# A minibinder against a Bacillales Aha1-like protein

The target is an Activator of Hsp90 ATPase homologue 1/2-like C-terminal domain-containing protein from Bacillales, and the binder is a 78-residue helical miniprotein. All structures and binding outcomes here come from computation, and none has been measured.

Target sequence: MSRKCDCDTVESAFRKRVDGGMNNLTKFQINRPAQEVFEAFVDPEKIGNFWFSSSSARWEEGKSIMLFYDIYNAEVGITVHEIEVNKRIVFQWAGEENTVTITLNELDKATTIIEVNEEGFQENDPALLQKMIDNKEGWVYVLSCLKGYLEHGINTLREGLVK

Starting design: MDLFILRQLAESLVRQFMRANPGVDPDDEEEFKEALERFLRAITGDPDVDIDNDPRLRAFLASFLRIYLKERERRRRQ

Structure prediction before any mutation:
Amino acid sequence: MSRKCDCDTVESAFRKRVDGGMNNLTKFQINRPAQEVFEAFVDPEKIGNFWFSSSSARWEEGKSIMLFYDIYNAEVGITVHEIEVNKRIVFQWAGEENTVTITLNELDKATTIIEVNEEGFQENDPALLQKMIDNKEGWVYVLSCLKGYLEHGINTLREGLVK
Amino acid sequence: MDLFILRQLAESLVRQFMRANPGVDPDDEEEFKEALERFLRAITGDPDVDIDNDPRLRAFLASFLRIYLKERERRRRQ
């Protein structure tokens, strides 16, 4: 080991991290325009094809939205902090208070890279590892269902996880 | 079992759980755990839910209990 670890750079990056600790970053290629990917999340009539059953209203910047999960007769609130149409959505879960940033990077007119970054996992949470694993698995599954829905019209994949 | 979704829904599920289990004692950890197992089996349809043998479910139990106690306290103040 002739090279010293770059501890000063690592420590500096750590000090500049956003409050809320650790994050999960999940990326998928969706072979559709960014507009279609964006609308799948924000439109109450589309989200049920791959994720929650429906939303209480279209997602809009500054609004509190209820997401319904009919199979469990249950719901959860989100606060939508930022909307940039076809490009970016930032929201926060009411319960866990984690913040989710969805970023849509259009490679061309037919292809989008969706990036989902979830932040707010607390380093001192005794269930930290399990929560991060659960949520990473969940995001991979949600984005897989989204890809099947948008590219192939398959809206039954989400049913495989709820039982 | 989708613990990502269940965690996000936990406040709503706690309210349902309270309605189904009005006499459960949260200080009796075994009783509370068994009540949650029955509840999860009922809402998910999975007869094999077993909290003792699943670290993911043990972590969920801890979170669920915390939310339960918070909701019970909220109702006492009303």

The binder's first helix supplies most of the interface. Its Phe4 lies against target Trp93, Asn135, Gly138 and Trp139, while its Leu9 covers target Tyr69, Tyr72 and Ala74 through Val76. Around these nonpolar side chains, binder Arg7 and Arg15 form salt bridges with target Asp134 and Glu75, respectively, and binder Ser12 and Gln16 hydrogen-bond to the target backbone. The second helix reaches target Tyr72, and the third runs beside target Gln130 to Glu137. This is the first working design.

## Gln8Lys + Leu9Asn + Arg66Glu

These mutations leave the binder's predicted hold on the target far looser than at the start. Lys8 gains salt bridges to target Glu96 and Glu118, and Glu66 removes a positive charge near target Lys131. Asn9, however, gives up leucine's contacts with target Tyr69, Tyr72 and Val76 for a hydrogen bond to the Glu75 backbone. The polar gains probably cannot repay the lost nonpolar burial, and the starting design stays.

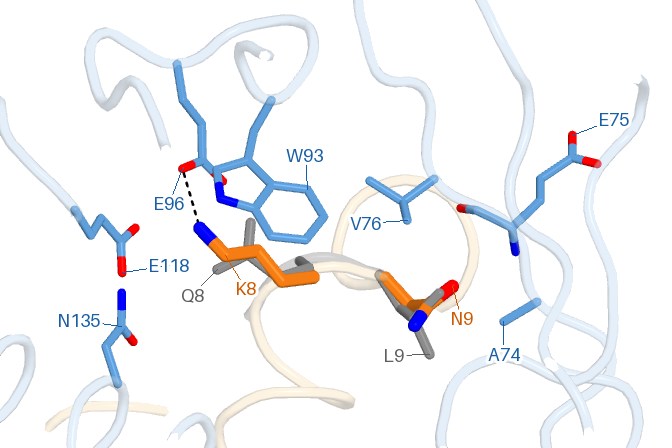
Leu9Asn and Gln8Lys, with old side chains gray and new ones orange, near target Ala74, Glu75, Val76, Trp93, Glu96 and Glu118 in blue. Throughout, dashed lines are the polar contacts of just the one model drawn; the description keeps to bonds found in a majority of the models.

## Leu9Ser + Arg56Asp + Arg58Ser + Ser63Arg

With this set introduced, predicted affinity falls steeply, and the binder cannot be placed reliably. Serine is presumably too small to cover the patch under Leu9, and Asp56 would set a negative charge beside target Asp134 and Glu137, the former partners of Arg56.

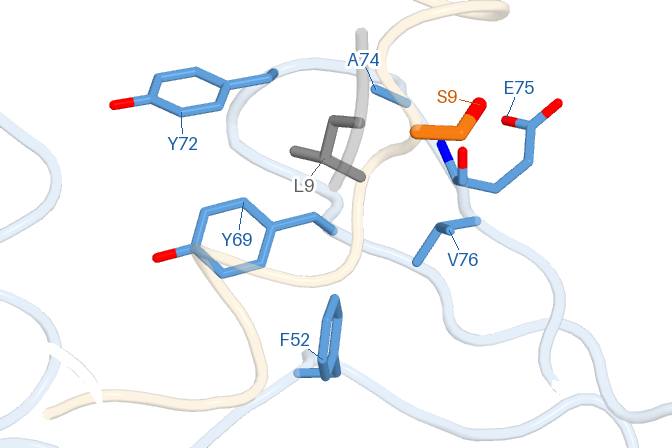
Leu9Ser, overlaid on the earlier design's pose, near target Tyr69, Tyr72, Ala74 and Val76.

## Phe4Met + Gln16Arg + Ile43Val + Arg56Ile

According to the model, this combination likely diminishes binding greatly. No dependable pose emerges, so only the old contacts offer clues. The design removes the ring of Phe4 and the salt bridges of Arg56, and replaces the backbone-binding amide of Gln16. Any of these could contribute.

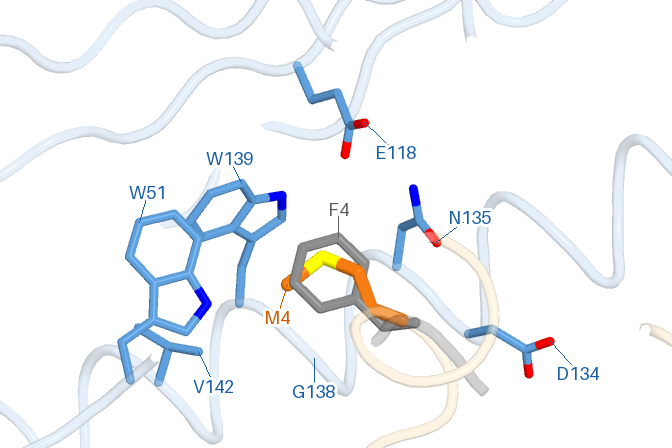
Phe4Met near target Asn135, Gly138, Trp139 and Val142.

## Met1Trp + Gln8Val

The computed effect of this pair on binding is positive, and it becomes the working design. Where Met1 had no lasting contact, Trp1 meets target Lys163 and forms a main-chain hydrogen bond with Leu161. Val8 keeps the contact with target Trp93 and adds Phe52, aromatic neighbours that plausibly suit a nonpolar side chain better than an amide. Binder Asp54 also gains a salt bridge to target Lys163. Either mutation may account for the gain.

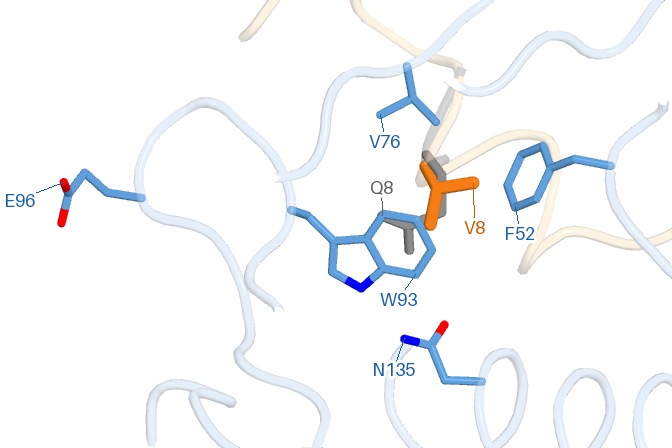
Gln8Val near target Phe52, Val76 and Trp93.

## Gln16Arg + Ile43Leu

Predicted affinity for this design goes down, and neither mutation is kept. Leu43 sits more fully against target Tyr72 than isoleucine did. But Gln16 hydrogen-bonded to the backbone of target Tyr72 and Asn73, and Arg16 retains only the Tyr72 bond. Glutamine's shorter side chain may fit this stretch of backbone better.

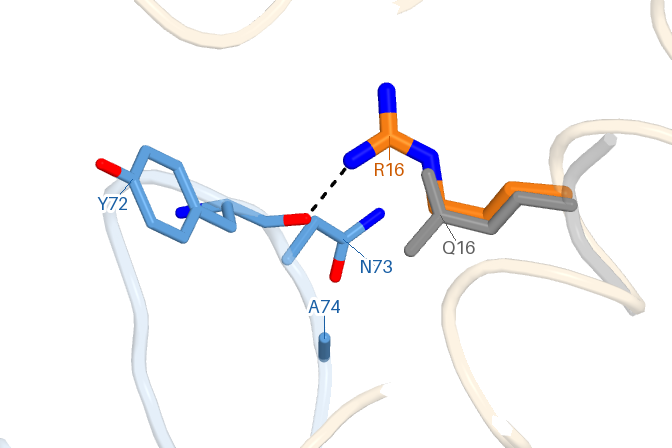
Gln16Arg beside target Tyr72, Asn73 and Ala74.

## Asp2Asn + Ile5His + Leu13Phe + Asp54Leu

These mutations leave the modelled hold far looser than the working design's, with no trustworthy placement. Histidine brings polarity to where Ile5 met target Tyr69 and Tyr72, and Leu54 cannot keep the salt bridge to target Lys163. Both are plausible costs, though neither is isolated.

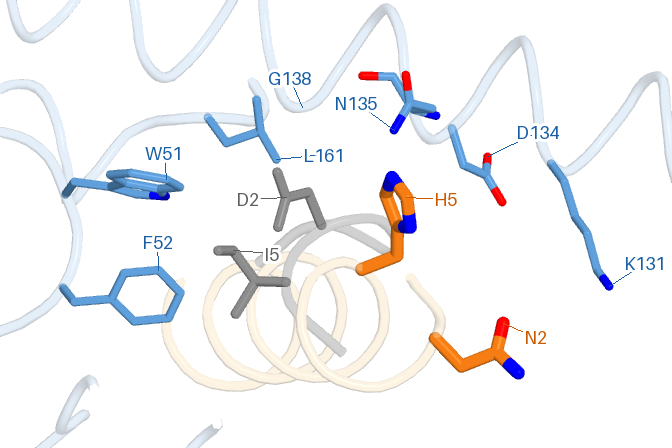
Ile5His and Asp2Asn, with target Trp51, Phe52, Asp134 and Leu161.

## Trp1Leu + Gln16Arg + Glu29Ile

With these mutations in place, computed affinity falls, and the working design stands. Leu1 only grazes target Leu161, losing the main-chain bond there and the Lys163 contact. Arg16 touches target Asn73 but again lacks the hydrogen bond to it, which may be a recurring penalty. Binder position 29 makes no lasting contact before or after.

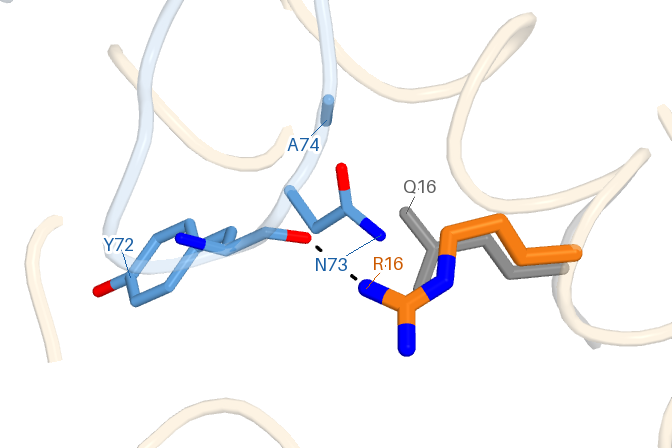
Gln16Arg with target Tyr72, Asn73 and Ala74.

## Gln16Ser + Asp54Asn + Arg56Leu

The model suggests that this set weakens binding severely, and it finds no convincing pose. Asn54 and Leu56 cannot sustain the salt bridges to target Lys163, Asp134 and Glu137, and Ser16 is probably too short to reach the backbone that glutamine bound.

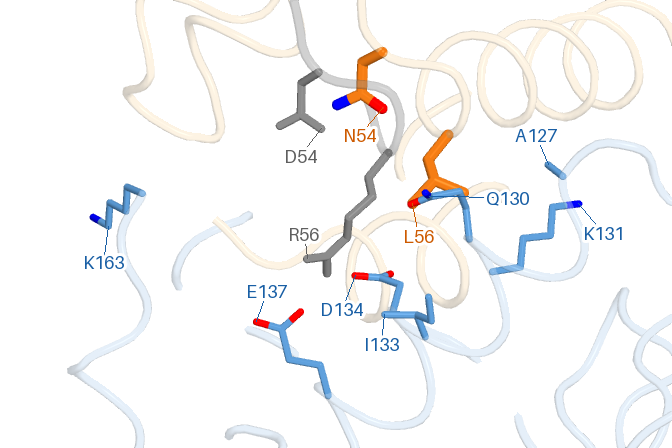
Arg56Leu and Asp54Asn, with target Gln130, Asp134, Glu137 and Lys163.

## Phe4Leu + Arg7Asp + Ile43Leu

The predicted effect on binding is strongly negative. Leu4 still touches target Asn135 and Gly138 but loses Trp93 and Trp139, suggesting that the site needs the ring's reach as well as its hydrophobicity. Asp7 forfeits arginine's salt bridge to target Asp134 and finds no new partner. Leu43 again settles against target Tyr72 without rescuing the design.

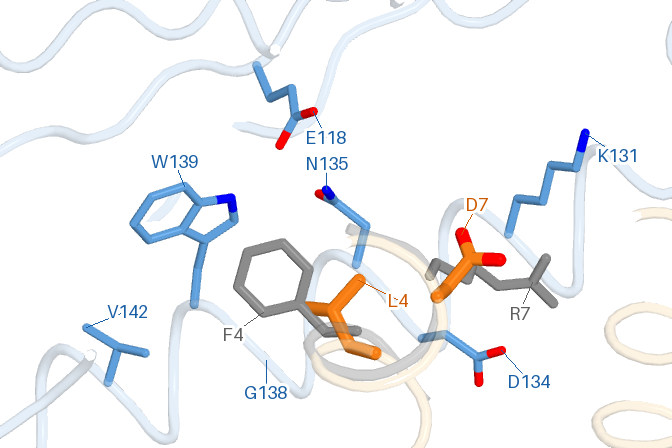
Phe4Leu and Arg7Asp near target Lys131, Asp134, Asn135, Gly138 and Trp139.

## Trp1Leu + Ile5Met + Ala59Phe + Ser63Asp

Predicted affinity goes up, and all four mutations enter the working design. Phe59 extends alanine's contact with target Gln130 to Pro126 and Ala127. Asp63 forms a salt bridge with target Lys131, which serine only brushed, and flexible Met5 keeps target Tyr69 while exchanging Tyr72 for Phe52. Together these appear to outweigh the loss of Trp1's contacts and of the salt bridges from binder Asp54 to target Lys163 and binder Arg56 to target Asp134.

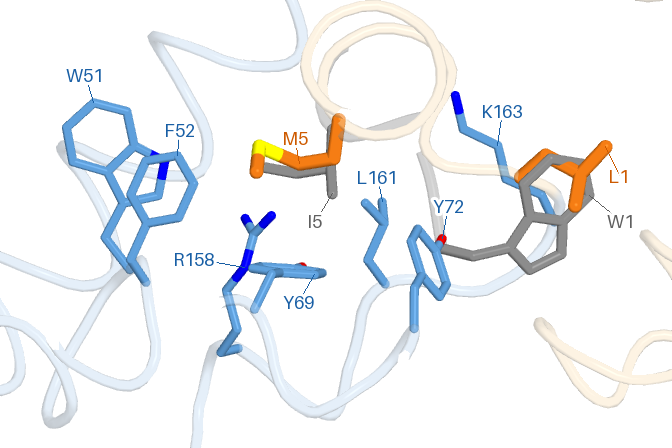
Ile5Met and Trp1Leu near target Phe52, Tyr69, Tyr72, Leu161 and Lys163.

## Leu13Val + Thr44Ile + Arg56Lys

This trio leaves the predicted hold looser and is set aside. The shorter Val13 scarcely reaches target Ala74, on which leucine rested. Ile44 and Lys56 keep their predecessors' contacts with target Tyr72 and Gln130, respectively, so the contacts explain little of the decline.

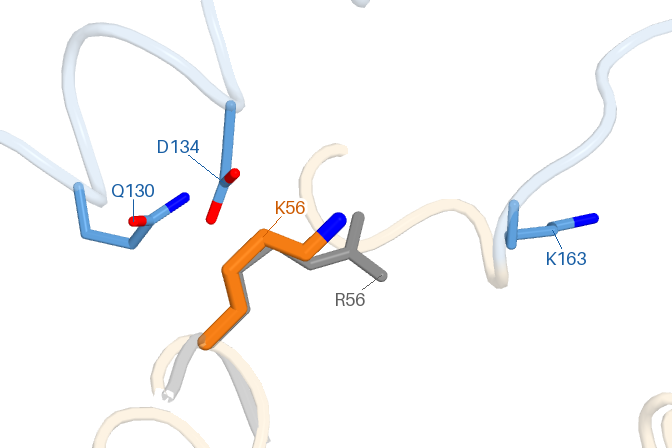
Arg56Lys with target Gln130, Asp134 and Lys163.

## Asp2Arg + Val8Ile + Glu29Leu

With these mutations introduced, modelled affinity rises, giving a new working design. Asp2 touched target Leu161 and paired with Arg158. Arg2 instead pairs with target Glu137, lies along Leu161 and Val162, and hydrogen-bonds to the backbone of Gly160 and Val162. The larger Ile8 adds target Phe52 to valine's contacts with Val76 and Trp93, while binder Leu29 stays off the interface.

Nearby, binder Phe4 gains target Val142, and binder Met5 gains target Trp51 and Leu161. The binder's whole amino-terminal end seems better seated.

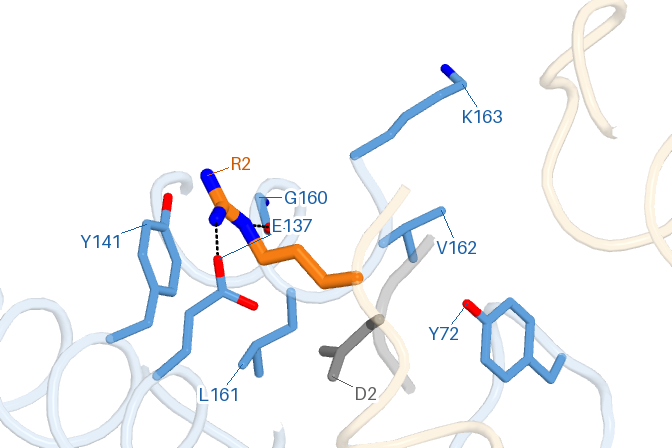
Asp2Arg near target Glu137, Gly160, Leu161 and Val162.

## Phe4Ala + Arg15His + Ile43Val + Phe59Tyr

By the model's account, these mutations likely diminish binding sharply. Ala4 touches only target Asp134, vacating the ring's site at Asn135, Gly138, Trp139 and Val142. His15 loses the salt bridge to target Glu75, and binder Arg2 loses its bonds to the target backbone. Val43 and Tyr59 keep the earlier contacts, so positions 4 and 15 are the likelier causes.

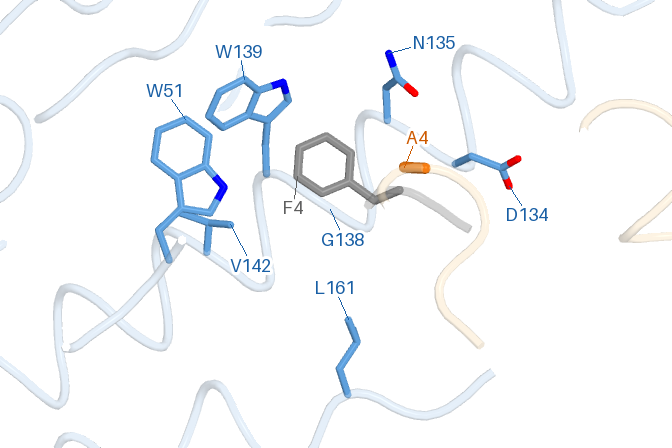
Phe4Ala near target Asp134, Asn135, Gly138, Trp139 and Val142.

## Arg2Asp + Gln16Lys + Phe59Ala + Asp63Ser

The expected effect on binding is heavily negative. Asp2 keeps target Leu161 and picks up Tyr72, but loses Glu137, Gly160 and Val162. Ala59 no longer reaches target Ala127, Ser63 gives up the salt bridge to target Lys131, and Lys16 bonds to the backbone of target Asn73 but not Tyr72. The penalty is probably shared, and a restored bridge from binder Arg56 to target Glu137 does not offset it.

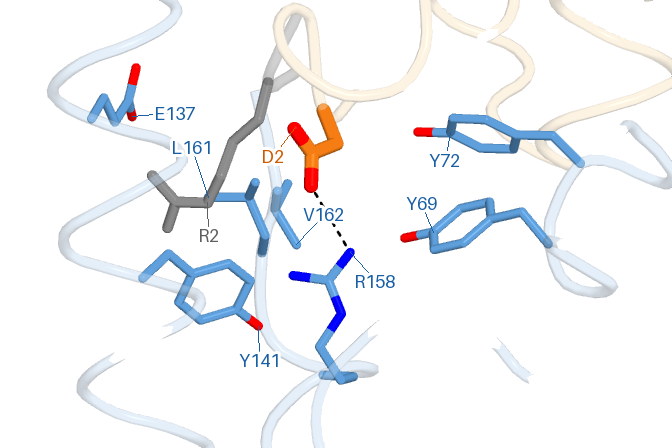
Arg2Asp near target Tyr72, Glu137, Arg158, Leu161 and Val162.

## Leu6Gly + Arg56Lys

Predicted affinity for this design goes far down, and its pose is uncertain. Gly6 removes the side chain that rested on target Tyr72 and may destabilize the first helix. Arg56Lys appeared earlier in a design with a milder decline, which points toward glycine without proving it responsible.

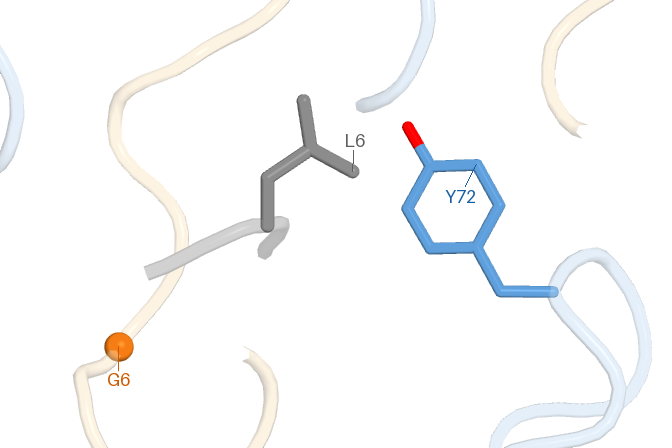
Leu6Gly, overlaid on the earlier design's pose, beside target Tyr72.

## The final design and what the target wants

The best design overall is the one formed by Asp2Arg + Val8Ile + Glu29Leu, and it is predicted to bind far better than the start. Relative to the start, it carries Met1Leu + Asp2Arg + Ile5Met + Gln8Ile + Glu29Leu + Ala59Phe + Ser63Asp.

Final design: LRLFMLRILAESLVRQFMRANPGVDPDDLEEFKEALERFLRAITGDPDVDIDNDPRLRFFLADFLRIYLKERERRRRQ

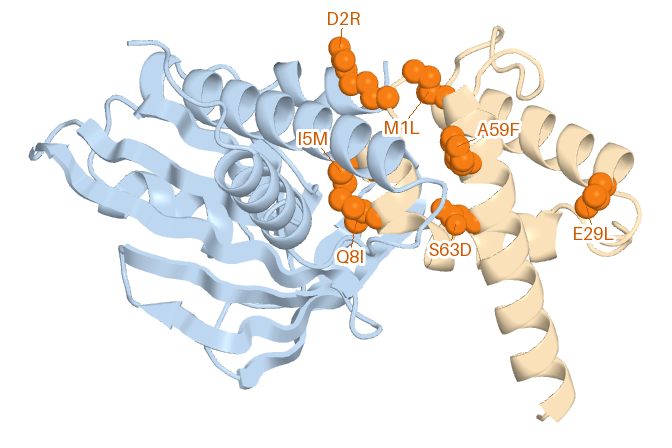
The whole final complex, with the target pale blue, the binder pale orange and side chains that differ from the start as orange spheres.

Because mutations always come in groups, preferences at single positions are inferences. The predictions favor a nonpolar face on the binder's first helix: aromatic Phe4 against target Gly138 and Trp139, Met5 and Ile8 around target Phe52, and Leu6 and Leu9 against target Tyr72.

Around that face, they favor complementary charges, with binder Arg2, Arg7, Arg15 and Asp63 opposite target Glu137, Asp134, Glu75 and Lys131, respectively. They also favor the amide of Gln16 against the backbone of target Tyr72 and Asn73, and the ring of Phe59 over target Ala127 and Gln130.

The changes to avoid, on these predictions, are shrinking binder Phe4 or Leu6, making Leu9 polar, and replacing Gln16 or stripping those charges. They also argue for keeping binder Arg56, since every design that replaces it fares worse, even after its salt bridges have gone.